The binder, a nanobody, covered a mostly helical surface of a core-binding (CB) domain-containing protein from Actinomycetes, where a hydrophobic patch lay among charged side chains. Nothing was measured: the structures and outcomes alike came from computational prediction.

Target sequence: MSRDDVAAAQGALLRAVLAGADVPPGFDPEVVRVEAAALLGKRRRIVRDIDPETADALGDRFAELFAEYARGNPRRSGSRFREDAAAFAEWAVEHGHLPRARRRWWRKER

Starting binder sequence: QVQLVESGGGLVQAEGSLRLSCLVSGDVDDIIFMGWYRQAPGKQREFVARIFDNGNTKYADSVRGRFTISKDNSKKTLYLQMGSLQPEDTAVYYCRLLSDDDYWGQGTQVTVSS

In silico complex, binder last:
């Protein structure tokens, strides 16, 4: 395997782990799944650290709901942690997991 | 490039006090929070204290009332005032800064003797 082939395979692996792309040839799907789970856990902990109020309001359901959100909202290159935390909170309101009244800043601006 | 440098660790008697410092070098946009974490030998790293850009603070239950987090924006320095220290506070203490990236310092050792 050439250096270019290795770099391409590593790039495909990173996309599979971070963005849910197909597991590239030559990688064990179980290993990719474990690494994807570890990155999801890190992402979830950062969101909790930024917005503990939302995480506390969801209680025991926080981890499951965050996983559901993340599956539909993979991290993009250049995305910001603050934006991710805000997007999750908005997603939770939109899907009926948080009350809309508790998010009074949620007004029809513009 | 952002770097975090901790100082102020050392050996202290039980019931003693220490103040940790964390100097931020480089320019950082849009700080969400800064904080202190610690890791004792053979244990997972754990949260100690956090201060948000709006000044709000949060503490782990194990240190509430004994530790105070603060910052001095003019000196670009984060502080942890640790009082009533006990042997279980022995750990490497890490400074953290969360912005667009997640920055960590190299740590400073705190050892509390009985």

Residues were numbered sequentially along each chain, without an antibody numbering scheme. At the start, the binder's CDR1 reached target Asp49, Ile50 and Arg82, CDR2 met Asp49 and Ile50, and CDR3 touched Asp49, Ile50, Arg80 and Phe81. Each design was made from the running best and compared with it.

The first design was F33D+S99V. Binder Phe33 had rested against target Asp49 and Ile50, while Ser99 only grazed target Phe81. The predicted effect was a large impairment. No reliable binding arrangement emerged. Putting a carboxylate beside Asp49 in place of an aromatic ring was a plausible cause, although the substitutions were not separated.

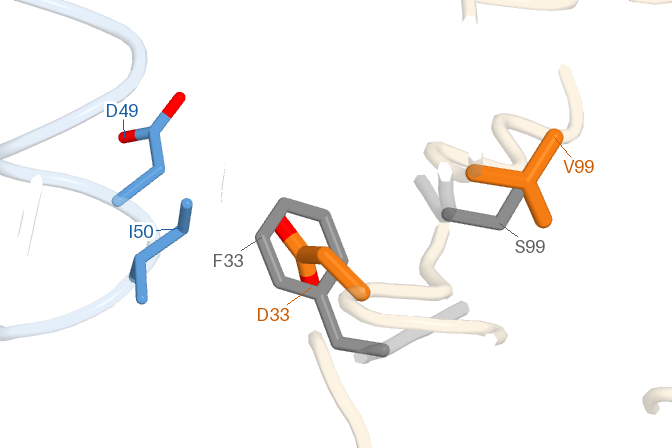
F33D+S99V laid onto the earlier design's pose near target Asp49 and Ile50, with old side chains in gray, new ones in orange and target residues in blue. Only one of the repeated predictions is pictured each time, with dashes for its possible hydrogen bonds; the description keeps to bonds found in a majority of the models.

In K58R+D102E, binder Lys58 had brushed target Pro52 from CDR2, and Asp102 had leaned on target Phe81 from CDR3. The interface was predicted to become stronger, and this design became the running best. Arg58 packed against Pro52 and formed a salt bridge with target Asp56, while Glu102 lightly touched target Lys42 and Phe81. Binder Phe52 and Asn54 also gained contact with target Trp105. Arginine's reach may have helped, but the credit belonged to the pair.

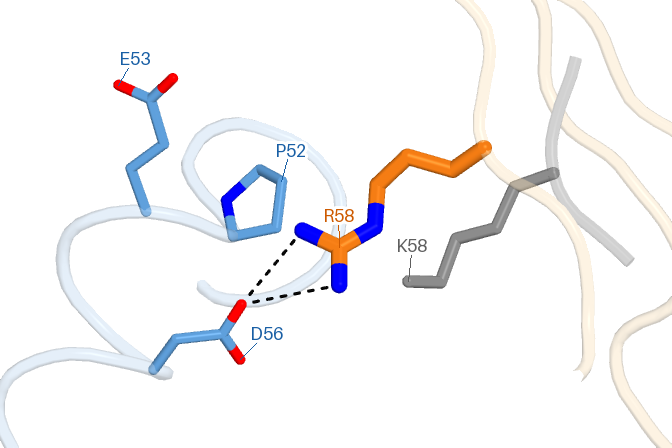
K58R with target Pro52, Glu53 and Asp56.

F33V changed only the binder ring that lay against target Asp49 and Ile50. Compared with the running best, it produced much looser predicted binding. The complex could not be placed with confidence. Valine kept the hydrophobic character, so the position probably needed phenylalanine's size or flat shape too.

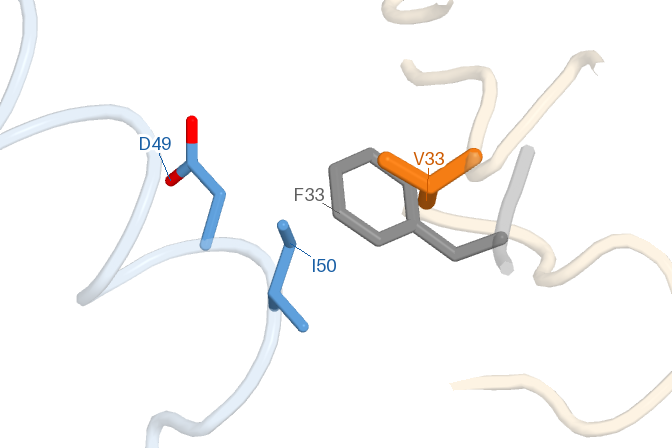
F33V with target Asp49 and Ile50.

F52V replaced a CDR2 ring that touched target Ile50, Pro52 and Trp105. The computed result was a probable impairment. Of those partners, Val52 kept only Trp105, and binder Arg50 lost its packing and salt bridge with target Asp49, moving against Pro52. The smaller side chain seemed unable to span this part of the surface.

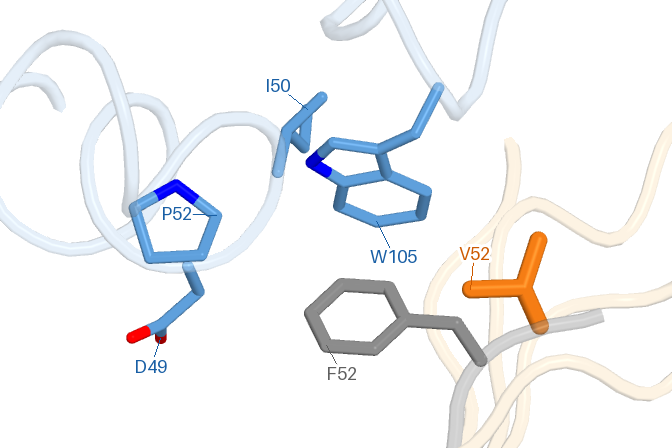
F52V with target Asp49, Ile50, Pro52 and Trp105.

I31L altered a CDR1 residue whose contact was a backbone hydrogen bond to target Arg82. The modelled interface became stronger, and Leu31 was carried forward. The hydrogen bond persisted while the neighbors rearranged: binder Asp29 and Asp30 gained contacts with target Arg80, and Ile32 with target Phe81. Binder Asp100 lost its salt bridge to Arg80, and Phe52 left target Pro52. Leucine may have helped indirectly, by letting the loop settle differently.

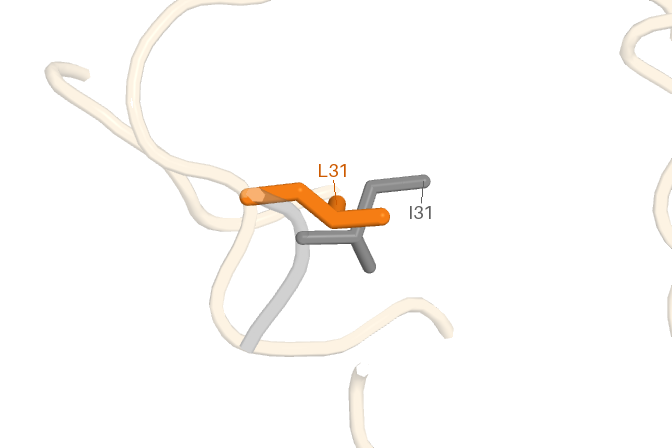
I31L, with no target residue close enough to be drawn.

E102A removed a binder carboxylate that, in the current running best, formed a salt bridge with target Arg45. Binding was predicted to be much looser. Ala102 only skimmed target Phe81. Although binder Arg96 no longer sat close to the like-charged Arg45, that relief apparently did not make up for the lost ion pair.

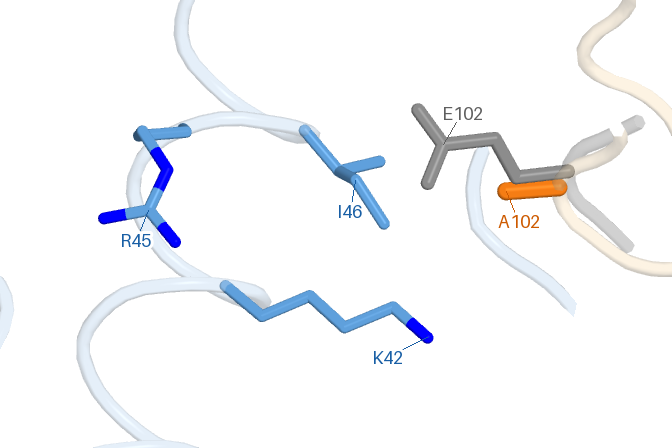
E102A with target Lys42, Arg45 and Ile46.

D30R reversed the charge of a binder residue that packed against target Arg80 and formed salt bridges with both Arg80 and Arg82. The prediction was an impairment. Arg30 still lay against Arg80, now positive beside positive, and the links from binder Asp29 to Arg80 and from Ile32 to target Phe81 disappeared. This basic corner of the target appeared to favor an acidic partner.

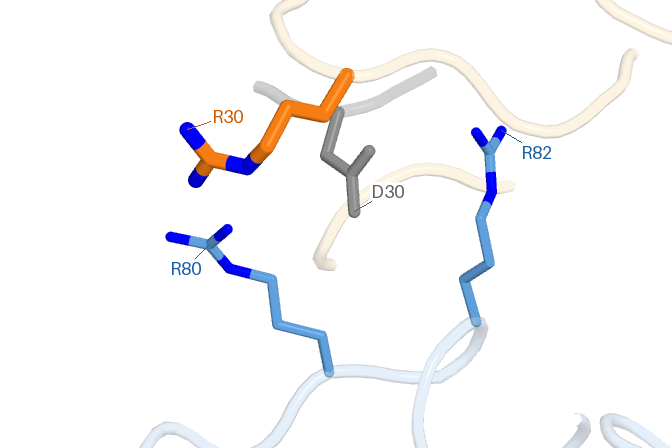
D30R with target Arg80 and Arg82.

F33V was then tried on the Leu31 background, where binder Phe33 still covered target Asp49 and Ile50. The interface was expected to become much weaker. Val33 held no lasting contact with the target, and neighboring Ile32 came off target Phe81. As before, the short branched side chain seemed unable to fill the ring's place.

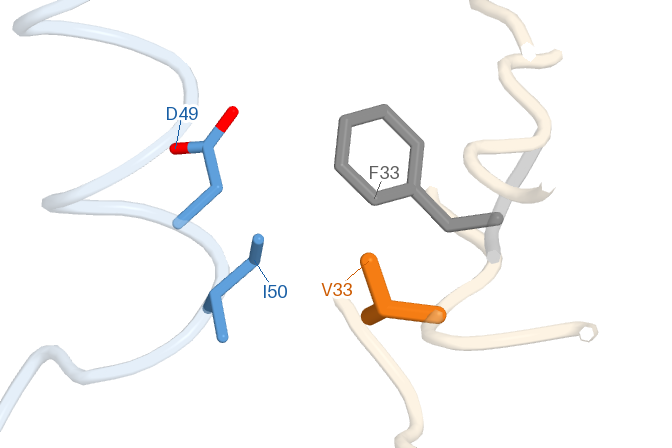
F33V on the Leu31 background, with target Asp49 and Ile50.

F52G removed the binder side chain that now rested on target Ile50. It gave looser predicted binding than the running best. Gly52 made no stable contact, binder Phe33 lost Ile50, and binder Arg50 again let go of target Asp49. A new salt bridge from binder Asp101 to target Lys42 did not compensate. Together with valine, this suggested that bulk at position 52 supported the surrounding contacts.

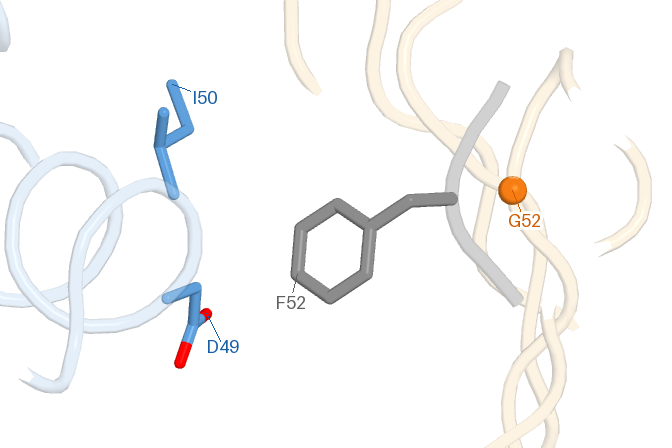
F52G with target Asp49 and Ile50.

In L31A+L98G, binder Leu31 had hydrogen-bonded through the backbone to target Arg82, and Leu98 had nestled against target Ile46, Ile50 and Phe81. The computed effect was a severe impairment. No dependable pose was found. Taking leucine off the hydrophobic patch was a likely cause, though alanine could also have unsettled CDR1.

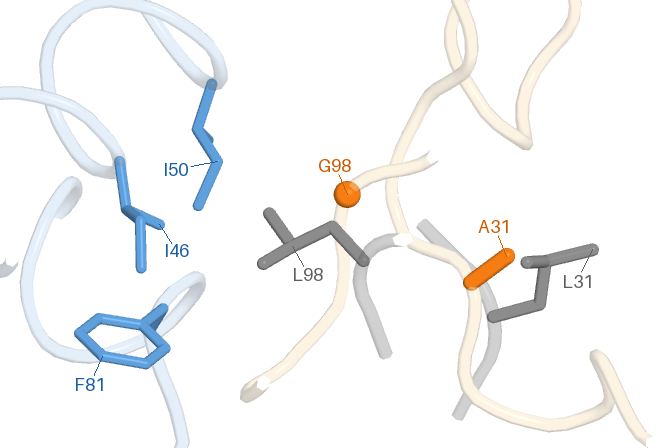
L31A+L98G with target Ile46, Ile50 and Phe81.

D30P+F33L changed the binder's acidic partner for target Arg80 and Arg82, along with its ring over Asp49 and Ile50. The predicted interface became weaker. Pro30 barely reached the arginines, binder Asp29 lost its salt bridge, and Leu33 kept Asp49 but not Ile50. Either the missing charge or the reduced packing could have contributed.

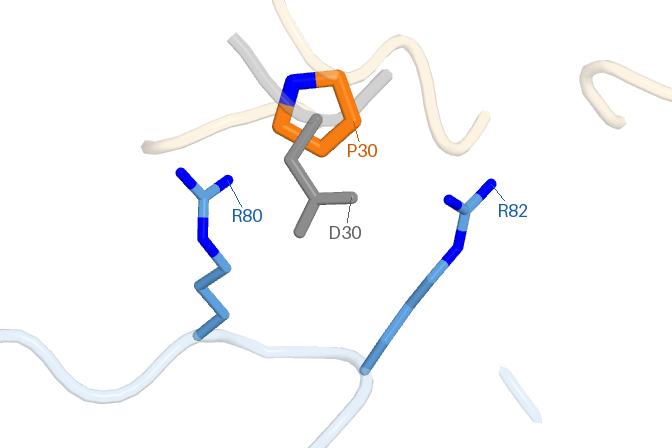
D30P, from D30P+F33L, with target Arg80 and Arg82.

In D29Y+R96K, binder Asp29 had paired with target Arg80, while Arg96 had paired with target Asp49 close to the like-charged Arg45. The design produced far looser modelled binding. Tyr29 found no steady partner, and binder Asp30 stopped packing against Arg80. Lys96 preserved the salt bridge, but binder Glu102 drew near the similarly negative Asp49. Both regions were disturbed, so neither substitution could be singled out.

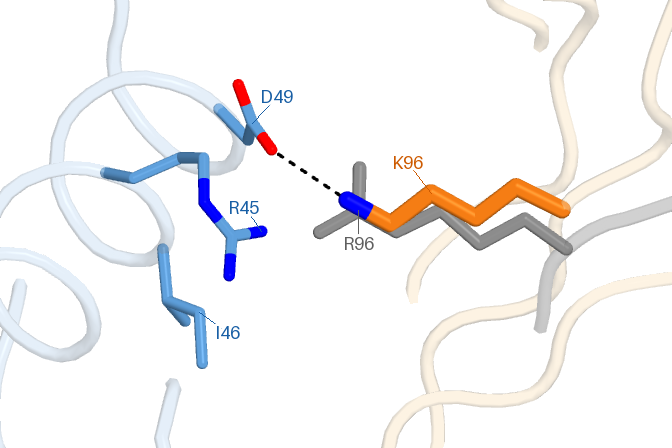
R96K, from D29Y+R96K, with target Arg45, Ile46 and Asp49.

S99G trimmed a CDR3 residue that only brushed target Phe81. The prediction was a probable wash, and the running best stayed unchanged. Gly99 touched Phe81 just as faintly, while binder Phe52 gained target Pro52 and Ile32 lost Phe81. The serine side chain seemed to contribute little.

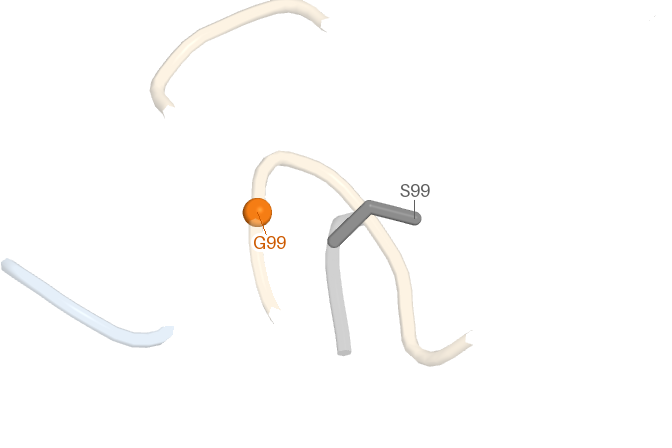
S99G, with no target residue near enough to be drawn.

D30P alone replaced the binder aspartate bridging target Arg80 and Arg82. The interface was predicted to become weaker. Pro30 packed against Arg80 but could form no salt bridges, and binder Asp29 lost its own, although Asp101 gained one with target Lys42. As with arginine here, packing apparently could not replace the negative charge. Proline alone was therefore sufficient for a predicted loss, leaving the earlier contribution of F33L uncertain.

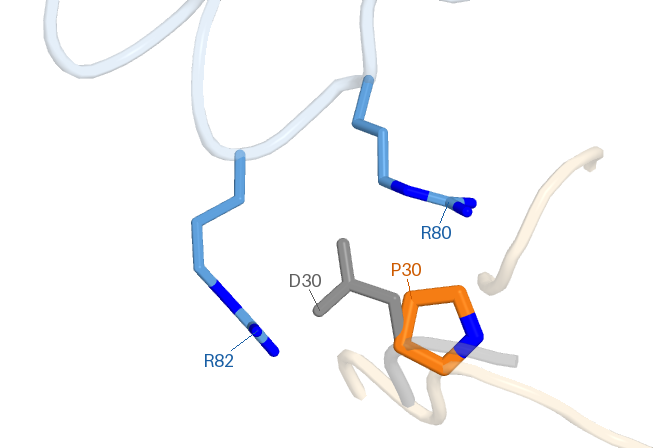
D30P with target Arg80 and Arg82.

S99K+D100N changed peripheral CDR3 residues: binder Ser99 had grazed target Phe81, and Asp100 had grazed Arg80 and Phe81. Computed binding was looser than for the running best. Both new residues barely met Phe81. Binder Asp101 paired with target Lys42, but Asp29 lost Arg80 and Asp30 lost its salt bridge to Arg82. Making the loop more positive near those arginines may have been unfavorable.

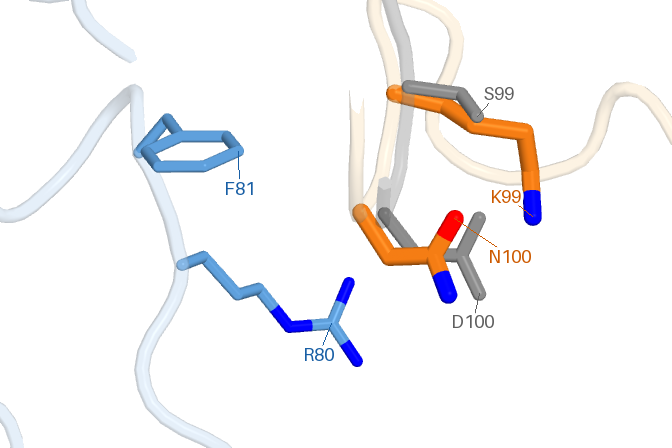
S99K+D100N with target Arg80 and Phe81.

In D30G+R58Y, binder Asp30 had engaged target Arg80 and Arg82, and Arg58 had lain against target Pro52, its salt bridge now going to Glu53. The modelled outcome was an impairment. Gly30 only brushed Arg82, Tyr58 made no persistent contact, and binder Asp29 again lost Arg80. Charge pairing had been removed on both flanks, which probably explained the decline without showing which mattered more.

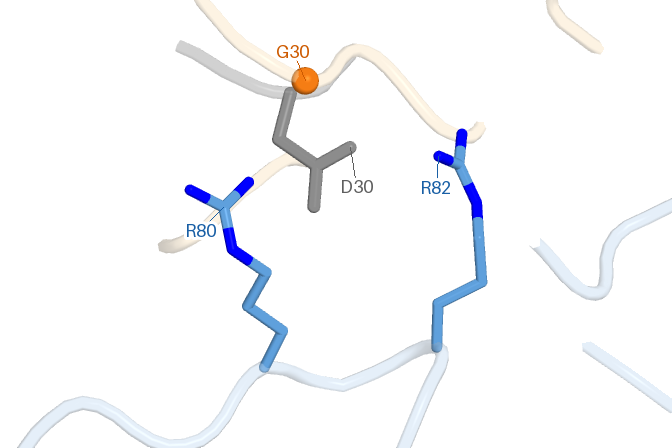
D30G, from D30G+R58Y, with target Arg80 and Arg82.

F52W enlarged the binder ring that rested on target Ile50. The predicted interface became stronger, and this design became the running best. Trp52 hydrogen-bonded to the backbone of Ile50 and packed against target Pro52 and Trp105, and binder Asn56 also reached Trp105. The indole offered a broader surface and an NH donor that phenylalanine lacked, a likely explanation that also fitted the losses with valine and glycine.

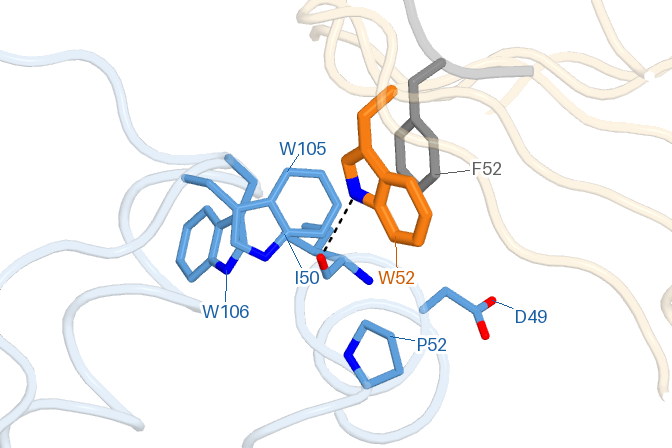
F52W with target Asp49, Ile50, Pro52, Trp105 and Trp106.

D30G+L98I changed the binder's contact with target Arg80 and Arg82, together with the leucine set against Ile46, Ile50 and Phe81. It produced much looser predicted binding. Gly30 scarcely touched Arg82, and Ile98 retained Ile50 and Phe81 but missed Ile46. Binder Asp100 replaced Asp29 as a partner for Arg80, and binder Arg50 lost its hydrogen bond to the backbone of target Asp49. Isoleucine's branching may have fitted less well, but its effect could not be separated from the loss of Asp30.

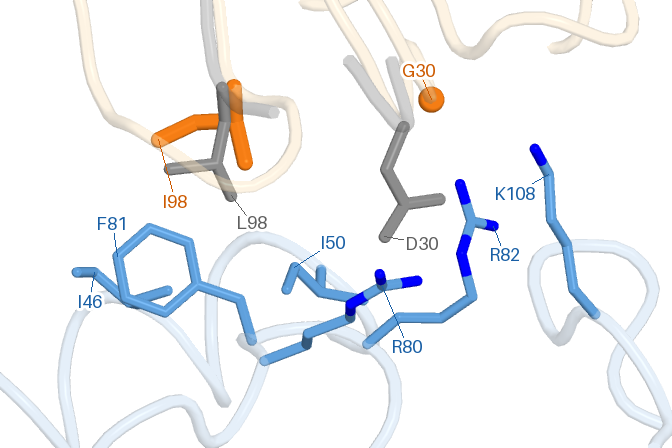
D30G+L98I with target Ile46, Ile50, Arg80, Phe81 and Arg82.

E102G removed the binder glutamate paired with target Arg45. The prediction was a large impairment. The binder shifted on the target, Gly102 barely touched target Phe81, and binder Asp30 and Ile32 lost their packing against Arg80 and Phe81, respectively. Because alanine had also fared much worse, the missing carboxylate was a likelier explanation than glycine's flexibility alone.

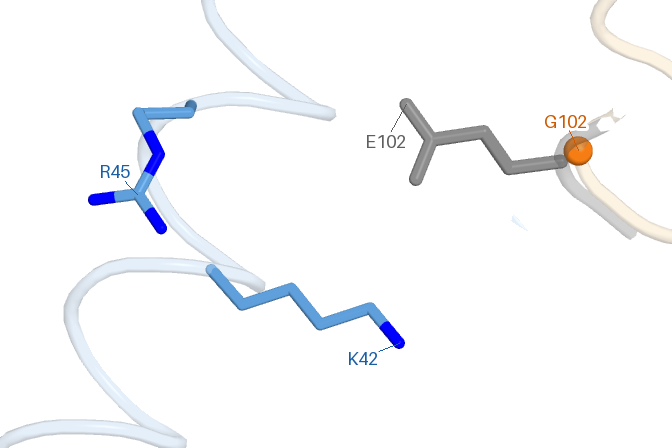
E102G with target Lys42 and Arg45.

The best design overall carried I31L+F52W+K58R+D102E. It was predicted to bind far better than the starting design, with a confidently modelled interface.

Final binder sequence: QVQLVESGGGLVQAEGSLRLSCLVSGDVDDLIFMGWYRQAPGKQREFVARIWDNGNTRYADSVRGRFTISKDNSKKTLYLQMGSLQPEDTAVYYCRLLSDDEYWGQGTQVTVSS

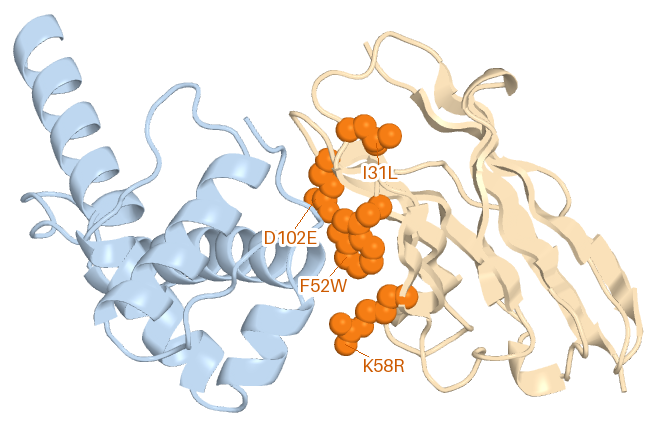
The whole final complex, with the target in pale blue, the binder in pale orange and the side chains that differ from the start as orange spheres.

The predictions favored a binder that covered the target's hydrophobic patch with large, well-fitting side chains. Binder Phe33 lay over target Asp49 and Ile50, and Trp52 bonded to the Ile50 backbone while reaching Pro52 and Trp105. Leu98 covered Ile46, Ile50 and Phe81, although it was only ever changed alongside another residue. Leucine was preferred to isoleucine at position 31, apparently for its effect on the loop.

Around that center, the predictions favored complementary charges: binder Asp29 and Asp30 facing target Arg80 and Arg82, Glu102 facing Arg45, Arg50 and Arg96 facing Asp49, and Arg58 near Glu53 and Asp56. Among these, single substitutions supported Asp30 and Glu102, while the rest relied on contacts or paired changes. Position 99 tolerated glycine. The changes to avoid were shrinking the aromatic residues at 33 and 52, removing the acids at 30 and 102, and bringing positive charge toward the target's Arg80 and Arg82.